A leucine near the end of a target helix lies at the heart of this site, with the nanobody's hydrophobic side chains gathered around it. The target is an HTH marR-type domain-containing protein. All structures here are computed rather than measured, and so are the changes in binding, which reflect how a prediction model judges each interface.

Target: MTIPRFDELIHPSTRLTLVSTLAAVEWAEFAALRDRLEMSDSALSKQLSTLEEAGYVLSERRSNGRRRTVRVRLTDDGRAAFDGHVAALQAILEAARAPISVDD

Starting nanobody: QVQLVESGGGLVQAGGSLRLSCAVSGRTSGTIIMGWFRQAPGKEREFVATIIEPIGMILYADSVKGRFTISRDTAKNMVFLQMNSLKIEDTALYYCAVLVEIPGPDPDDFPLEFYWGQGTQVTVSS

The predicted pose of the binder on its target:
């Protein structure tokens, strides 16, 4: 059972898209995330730093002597926060009862 | 403003199928959630199936999981609900709804607007 919890860190469209992309995989390469989200390196790094400071993502450096790559995953806390935020968005729609909209 | 027009409701025997359609028109940028809700006589409105628009994530109510499928055609601004193996308990007025985020000057202020259709009646008989 997912308890709805609106999460202001996840709510902005860019971070929501990033977190959802991570929720669909076990690990994502930084370059693949960057390309899929059409972001610059610095913009993606900033978004990931914000999420990492919150404990929602984990980055892992991988070195093979020639290249340094980074892969990223959603933590358990990040997944719980994402699920709660999605549930909160749905609860908002359910609470807005038709037909008493202002358009009536 | 966003307008929503549902169609495809009707009378169907238990075990049968229906496909609901929702035509979405007007300003659609900023859509966060679109989906289907229903309200049976004497009951509160309840969640049926939703899509989280920026990411395409689909969620179903437990009562319809495995029987109903939500889908969309973004080129035509339409959303659909395929309802299979219908039960008498599925009898309800089915609403299409969207939640739209309105950009504001404050980066921490995300005003949300709700738009609902008028609903389409689904009646399942034994």
């Amino acid at each position: 059972m997912t308890i709805p919890r609106f999460d202001e860190l996840i709510h902005p469209s860019t971070r929501l898209t990033l977190v959802s992309t991570l929720a669909a995989v076990e690990w994502a390469e930084f370059a693949a995330l960057r390309d899929r989200l059409e972001m610059s390196d610095s913009a993606l790094s900033k978004q990931l730093s914000t999420l990492e400071e919150a404990g929602y993502v984990l980055s892992e450096r991988r070195s093979n002597g020639r290249r340094r790559t980074v892969r990223v995953r959603l933590t358990d806390d990040g997944r719980a926060a994402f699920d709660g935020h999605v549930a909160a968005l749905q609860a908002i729609l359910e609470a807005a009862r038709a037909p008493i909209s202002v358009d009536d | 403003q966003v307008q929503l027009v549902e169609s495809g409701g009707g009378l169907v025997q238990a075990g049968g199928s229906l496909r609901l359609s929702c035509a979405v028109s007007g300003r659609t940028s900023g859509t966060i959630i679109m989906g289907w809700f229903r309200q049976a006589p004497g009951k509160e409105r309840e969640f049926v199936a939703t899509i989280i628009e920026p990411i395409g994530m689909i969620l179903y109510a437990d009562s319809v999981k495995g029987r109903f499928t939500i889908s969309r055609d973004t080129a035509k601004n339409m959303v659909f609900l395929q309802m299979n193996s219908l039960k008498i308990e599925d009898t309800a007025l089915y609403y299409c709804a969207v939640l739209v985020e309105i950009p504001g000057p404050d980066p921490d202020d995300f005003p949300l607007e709700f738009y609902w259709g008028q609903g389409t009646q689904v009646t399942v008989s034994s």

That leucine is Leu93, and the nanobody covers it with Ile33, Phe37, Leu99, Phe114 and Trp116. Its CDR2 loop reaches across to the target's Thr17, Ser20, Phe82 and Val86. Every substitution is in the nanobody, and each variant is built on and compared with the template, the best design so far.

In the p.Ile33Leu variant, the predicted interaction with the target is preserved. Isoleucine at this CDR1 position rests against the target's Leu89 and Leu93, and leucine keeps both while adding Gln90. The two isomers seem to serve about equally well, so the template stays.

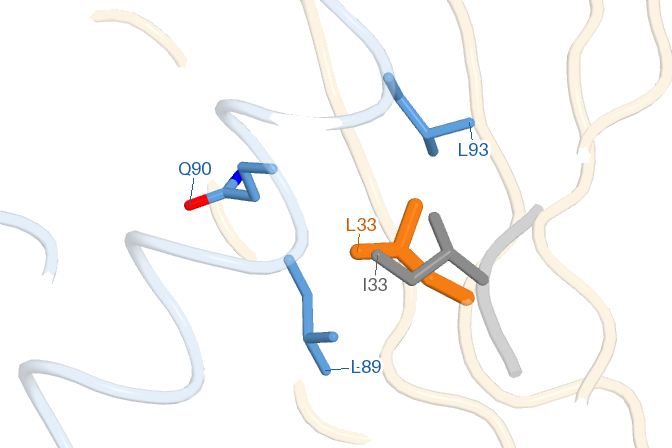
The p.Ile33Leu substitution, with the old side chain in gray, the new one in orange, and target Leu89, Gln90 and Leu93 in blue. In every panel, a dashed line is a polar contact in that particular model; the text follows the consensus of the predictions, so the two can differ.

What p.Ile55Leu/p.Met57Lys does to modelled binding is reduce it. In CDR2, Ile55 lies against target Thr17 and Ser20, and Met57 against Phe82, but the variant cannot be placed reliably. A reshaped side chain or a charge beside an aromatic ring could each be responsible.

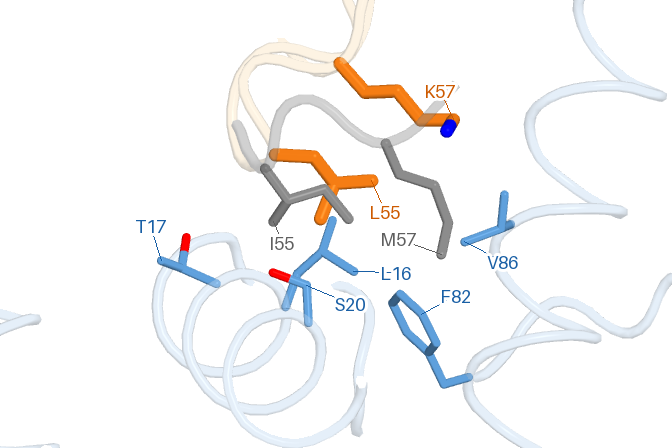
The p.Ile55Leu/p.Met57Lys pair beside target Leu16, Thr17, Ser20, Phe82 and Val86.

With p.Thr50Ile/p.Leu59Pro, binding is expected to decrease. The template's Thr50 hydrogen-bonds to target Gln90, while Leu59 only grazes Val86 and Gln90. No dependable complex emerges for the variant. Isoleucine lacks the hydroxyl and proline may distort the CDR2 strand, though their effects cannot be separated.

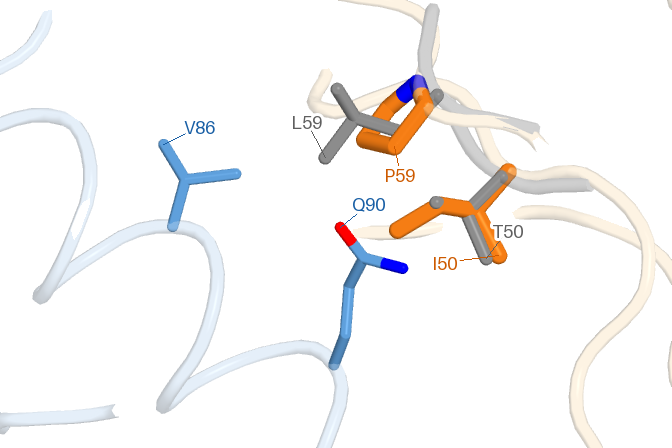
The p.Thr50Ile/p.Leu59Pro variant laid onto the template's pose, with target Val86 and Gln90.

Compared with the template, p.Ile55Tyr produces looser predicted binding. The fit of Ile55 against target Thr17 and Ser20 gives way to an uncertain docking, perhaps because a large ring cannot sit on the helix as a compact, branched side chain does.

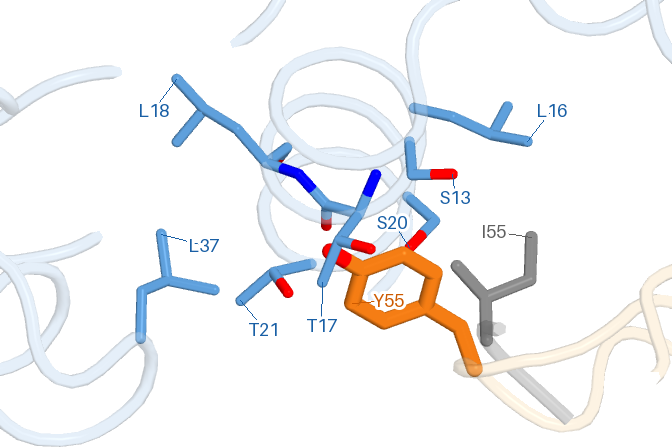
The p.Ile55Tyr variant overlaid on the template's pose, near target Leu16, Thr17, Ser20 and Thr21.

If the nanobody carries p.Ile52Gln/p.Pro54Gly, it is predicted to bind less strongly. Ile52 touches target Val86 in the template and Pro54 brushes Thr17, whereas the variant finds no settled position. Added polarity, a floppier CDR2, or both may be to blame.

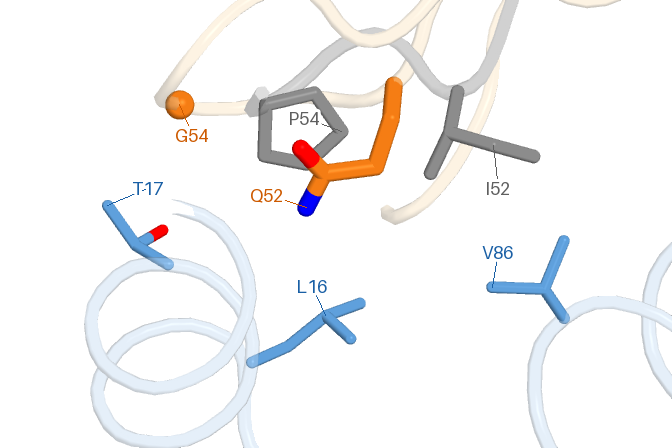
The p.Ile52Gln/p.Pro54Gly pair with target Leu16, Thr17 and Val86.

In the p.Ile33Leu/p.Met34Ile variant, the computed interaction is strengthened. Position 33 keeps target Leu93 but lets go of Leu89, and position 34 has no stable contact before or after. The whole nanobody shifts: its Ile32 now meets target His11, Phe47 reaches Leu93, and Phe37 trades Glu94 for Ala96. Its Thr50 loses the hydrogen bond to Gln90, and Ile52 leaves Val86.

Since p.Ile33Leu alone is neutral, p.Met34Ile appears to matter, by itself or with its neighbour, possibly by changing how CDR1 sits on the nanobody's core. Both substitutions enter the template.

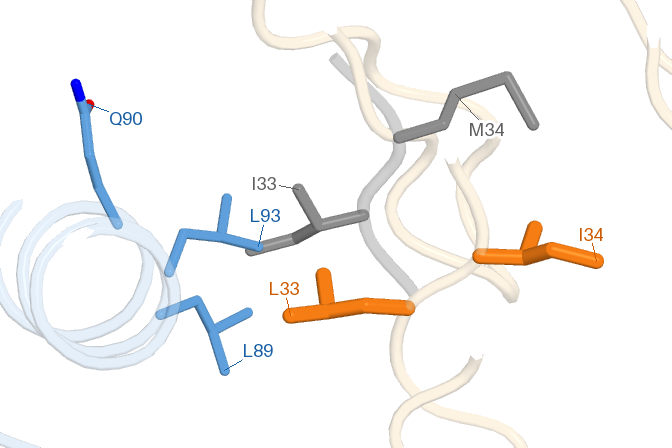
The p.Ile33Leu/p.Met34Ile pair with target Leu89, Gln90 and Leu93.

The effect of p.Ile55Leu on predicted binding is to reduce it sharply. Ile55 now spans target Leu16, Thr17 and Ser20, and with leucine no trustworthy pose remains. Size and hydrophobicity hardly change, which points to shape: isoleucine branches right beside the backbone, as neither leucine nor tyrosine does.

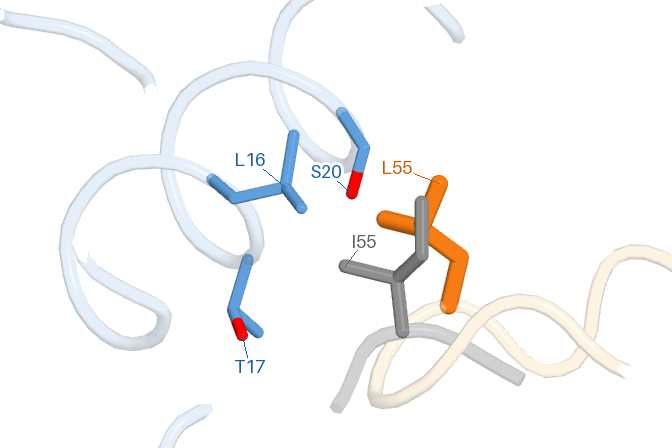
The p.Ile55Leu substitution facing target Leu16, Thr17 and Ser20.

Once p.Leu99Met is introduced, binding is expected to fall. Leu99, in CDR3, only skims target Ile92 in this template, yet the methionine variant has no clear placement. So light a contact does not explain the loss.

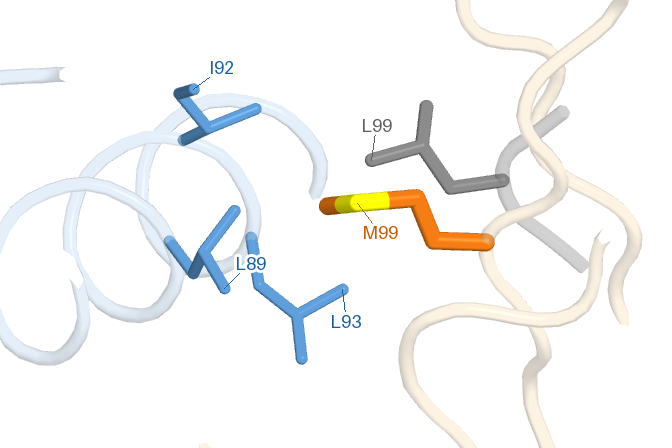
The p.Leu99Met substitution near target Leu89, Ile92 and Leu93.

Set against the template, p.Glu101Tyr gives much looser modelled binding. Glu101 in CDR3 hydrogen-bonds to target His11, and the variant does not dock convincingly. A carboxylate is a natural partner for histidine, and a bulky, neutral phenol probably cannot take its place.

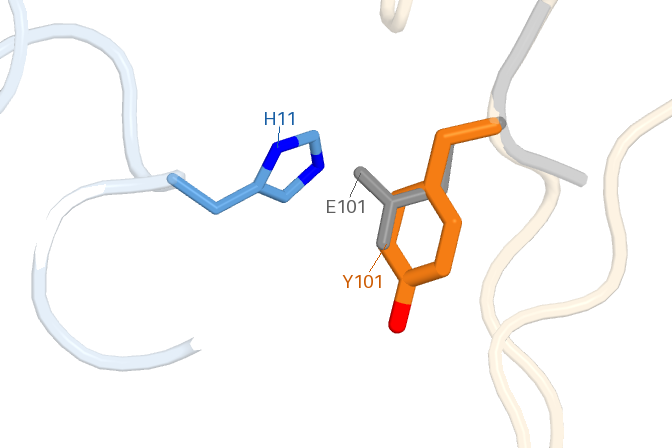
The p.Glu101Tyr variant laid onto the template's pose beside target His11.

Given p.Val100Arg, the nanobody is predicted to bind more strongly. Neither side chain at this CDR3 position holds a lasting contact with the target. The gains appear elsewhere: framework Glu44 forms a salt bridge with target Arg97, Arg45 meets target Ala98, and Met57 settles on target Phe82. The effect is presumably indirect, and Arg100 joins the template.

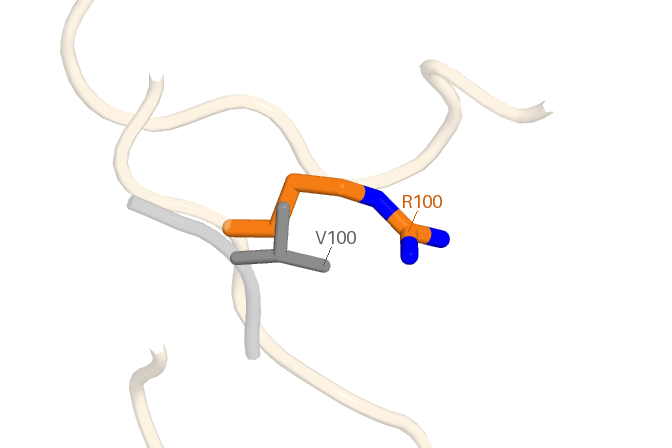
The p.Val100Arg substitution, with no target residue close enough to draw.

In the p.Glu101Arg variant, the predicted interaction is greatly weakened. Glu101 both hydrogen-bonds to target His11 and leans against it, while arginine leaves the pose unresolved. Taken with the tyrosine result, this suggests that His11 prefers a modestly sized, acidic hydrogen-bond acceptor.

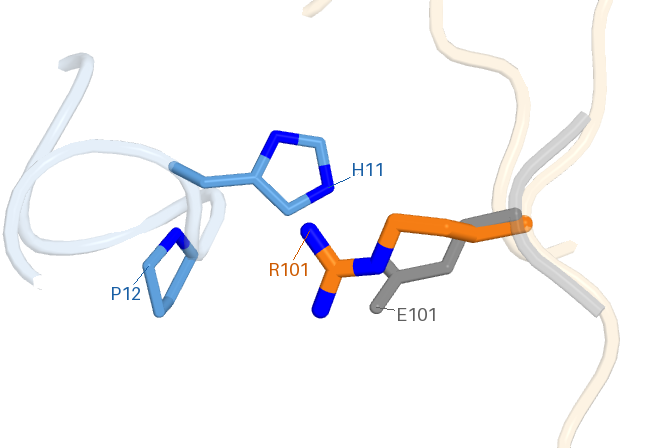
The p.Glu101Arg variant overlaid on the template's pose, with target His11 and Pro12.

What p.Ile32Thr/p.Phe110Leu does to computed binding is improve it greatly. Position 32 gives up its contacts with target His11 and Leu89, and the nanobody's Ile52 also leaves Leu89. In CDR3, Leu110 reaches target Glu8, where phenylalanine had no regular partner.

Meanwhile the nanobody's unchanged Thr31 comes to rest on His11 and hydrogen-bonds to the target backbone at His11 and Ser13. Such directional bonds could anchor CDR1, although neither substitution can be credited alone. Both are carried forward.

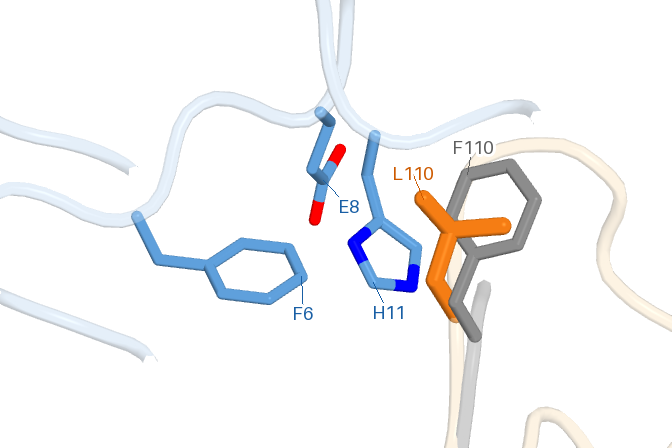
The p.Phe110Leu substitution with target Phe6, Glu8 and His11.

With p.Thr31Leu/p.Ile55Leu, binding is expected to drop steeply, and no credible complex is found. Leucine has no hydroxyl to offer the target backbone at His11 and Ser13. But p.Ile55Leu, opposite target Leu16, Thr17 and Ser20, is already costly by itself in an earlier template, so the share owed to position 31 is unclear.

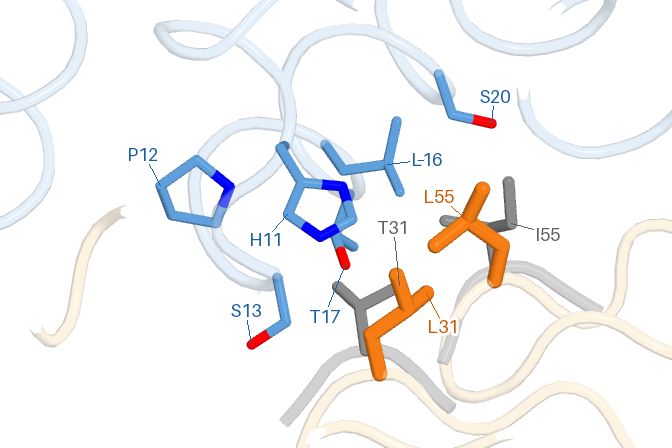
The p.Thr31Leu/p.Ile55Leu pair with target His11, Ser13, Leu16, Thr17 and Ser20.

Relative to the template, p.Pro54Ser/p.Asp108Phe produces far looser predicted binding. Ser54 keeps proline's contact with target Ser13, and Phe108 lies on target Pro12, where aspartate only brushed Glu8. The nanobody's Thr31, however, loses both its backbone hydrogen bonds and its packing against His11. A new hydrophobic contact apparently does not make up for that anchor.

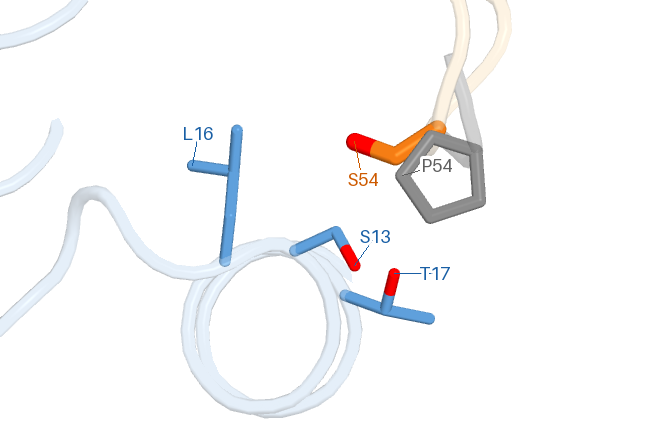
The p.Pro54Ser substitution beside target Ser13, Leu16 and Thr17.

If the template takes p.Thr50Tyr, it is expected to bind less strongly. Tyrosine touches target Leu93 just as threonine does, and the nanobody's Ile52 and Leu112 gain contacts with target Leu89 and Ile92, respectively. The contacts do not account for the decline, a reminder that more packing need not mean a better prediction.

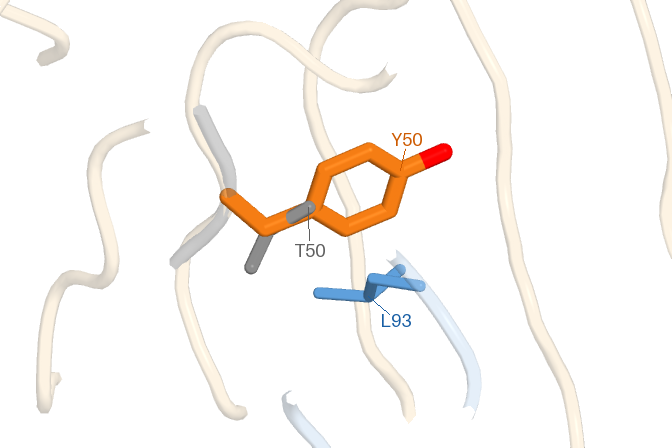
The p.Thr50Tyr substitution next to target Leu93.

In the p.Thr31Pro variant, the modelled interaction is much weaker. Proline fits against target His11, Pro12, Ser13 and Leu16, but the hydrogen bonds to the backbone disappear. Farther off, Ile52 gains target Leu89 and Phe47 loses target Glu94. Proline has neither a hydroxyl nor an amide hydrogen to donate, so hydrogen bonding looks like the main job of position 31.

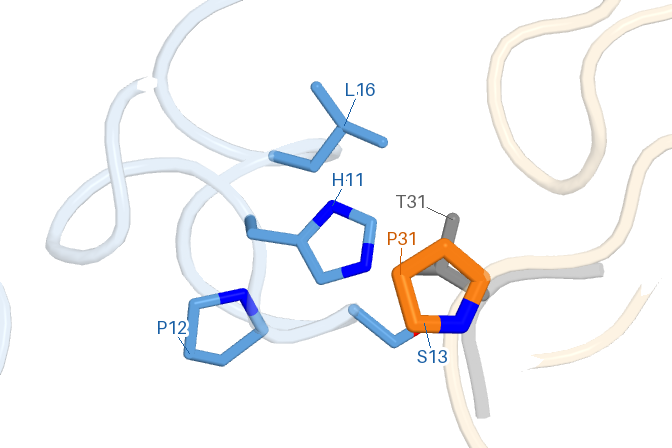
The p.Thr31Pro substitution among target His11, Pro12, Ser13 and Leu16.

The effect of p.Thr31Leu/p.Phe114Leu on predicted binding is to cut it severely. The pair removes the threonine bonded to target His11 and Ser13 along with the CDR3 ring covering Ile92, Leu93 and Ala96, and the nanobody's placement becomes doubtful. Either loss could contribute.

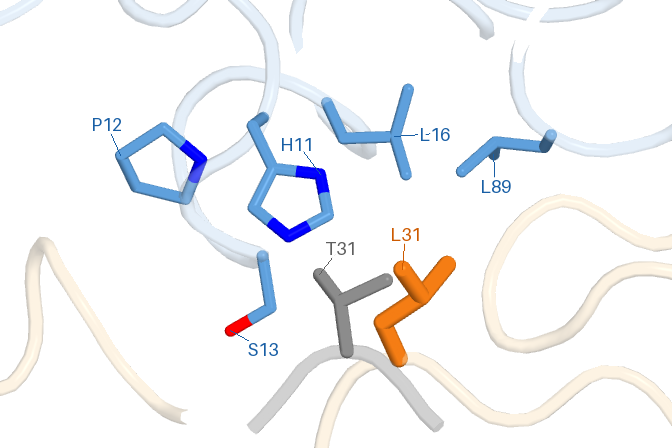
The p.Thr31Leu substitution with target His11, Pro12, Ser13, Leu16 and Leu89.

Once p.Thr31Ile is made, binding is expected to decrease markedly. The grip on target His11 and Ser13 gives way to a poorly defined complex. Isoleucine keeps threonine's branching but replaces its hydroxyl with a larger, nonpolar group, again suggesting that a small hydrogen-bonding side chain belongs here.

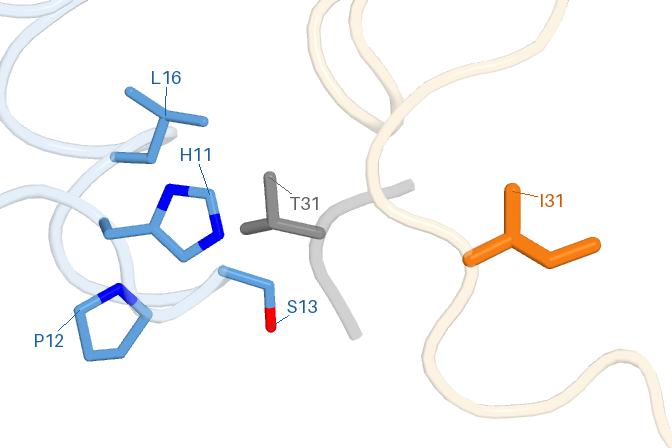
The p.Thr31Ile variant laid onto the template's pose, with target His11, Pro12, Ser13 and Leu16.

The best design overall is p.Ile32Thr/p.Ile33Leu/p.Met34Ile/p.Val100Arg/p.Phe110Leu. It is predicted to bind far better than the starting nanobody, and its interface is modelled with moderate confidence.

Final nanobody: QVQLVESGGGLVQAGGSLRLSCAVSGRTSGTTLIGWFRQAPGKEREFVATIIEPIGMILYADSVKGRFTISRDTAKNMVFLQMNSLKIEDTALYYCAVLREIPGPDPDDLPLEFYWGQGTQVTVSS

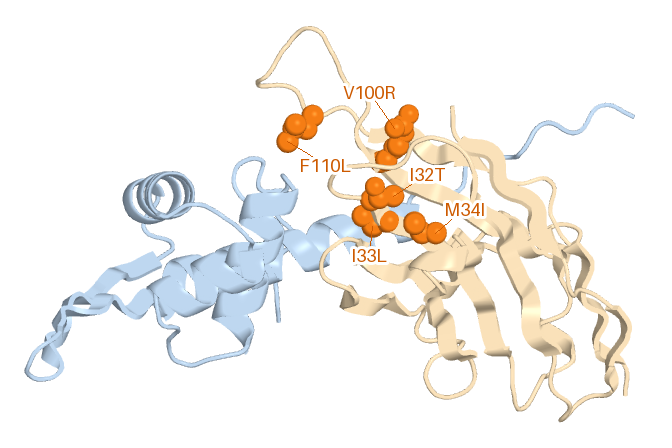
The final complex, with the target in pale blue, the nanobody in pale orange, and side chains that differ from the start as orange spheres.

The predictions favor a binder that pairs a hydrophobic cover with precise polar contacts. Around target Leu93, that cover comes from Leu33, Thr50 and the rings of Phe37, Phe47 and Phe114, with Glu44 meeting target Arg97 nearby. Around target His11, they favor threonine at nanobody position 31 to bond with the backbone, and glutamate at 101 to engage the histidine. In CDR2, they favor isoleucine at 55 against target Leu16, Thr17 and Ser20, alongside Met57 on target Phe82 and Val86.

They argue against nonpolar replacements for Thr31, tyrosine or arginine at 101, leucine or tyrosine at 55, tyrosine at 50 and methionine at 99. Each predicted gain involves a position with no stable target contact beforehand, so the neighbours of the anchors look like better places to explore than the anchors themselves.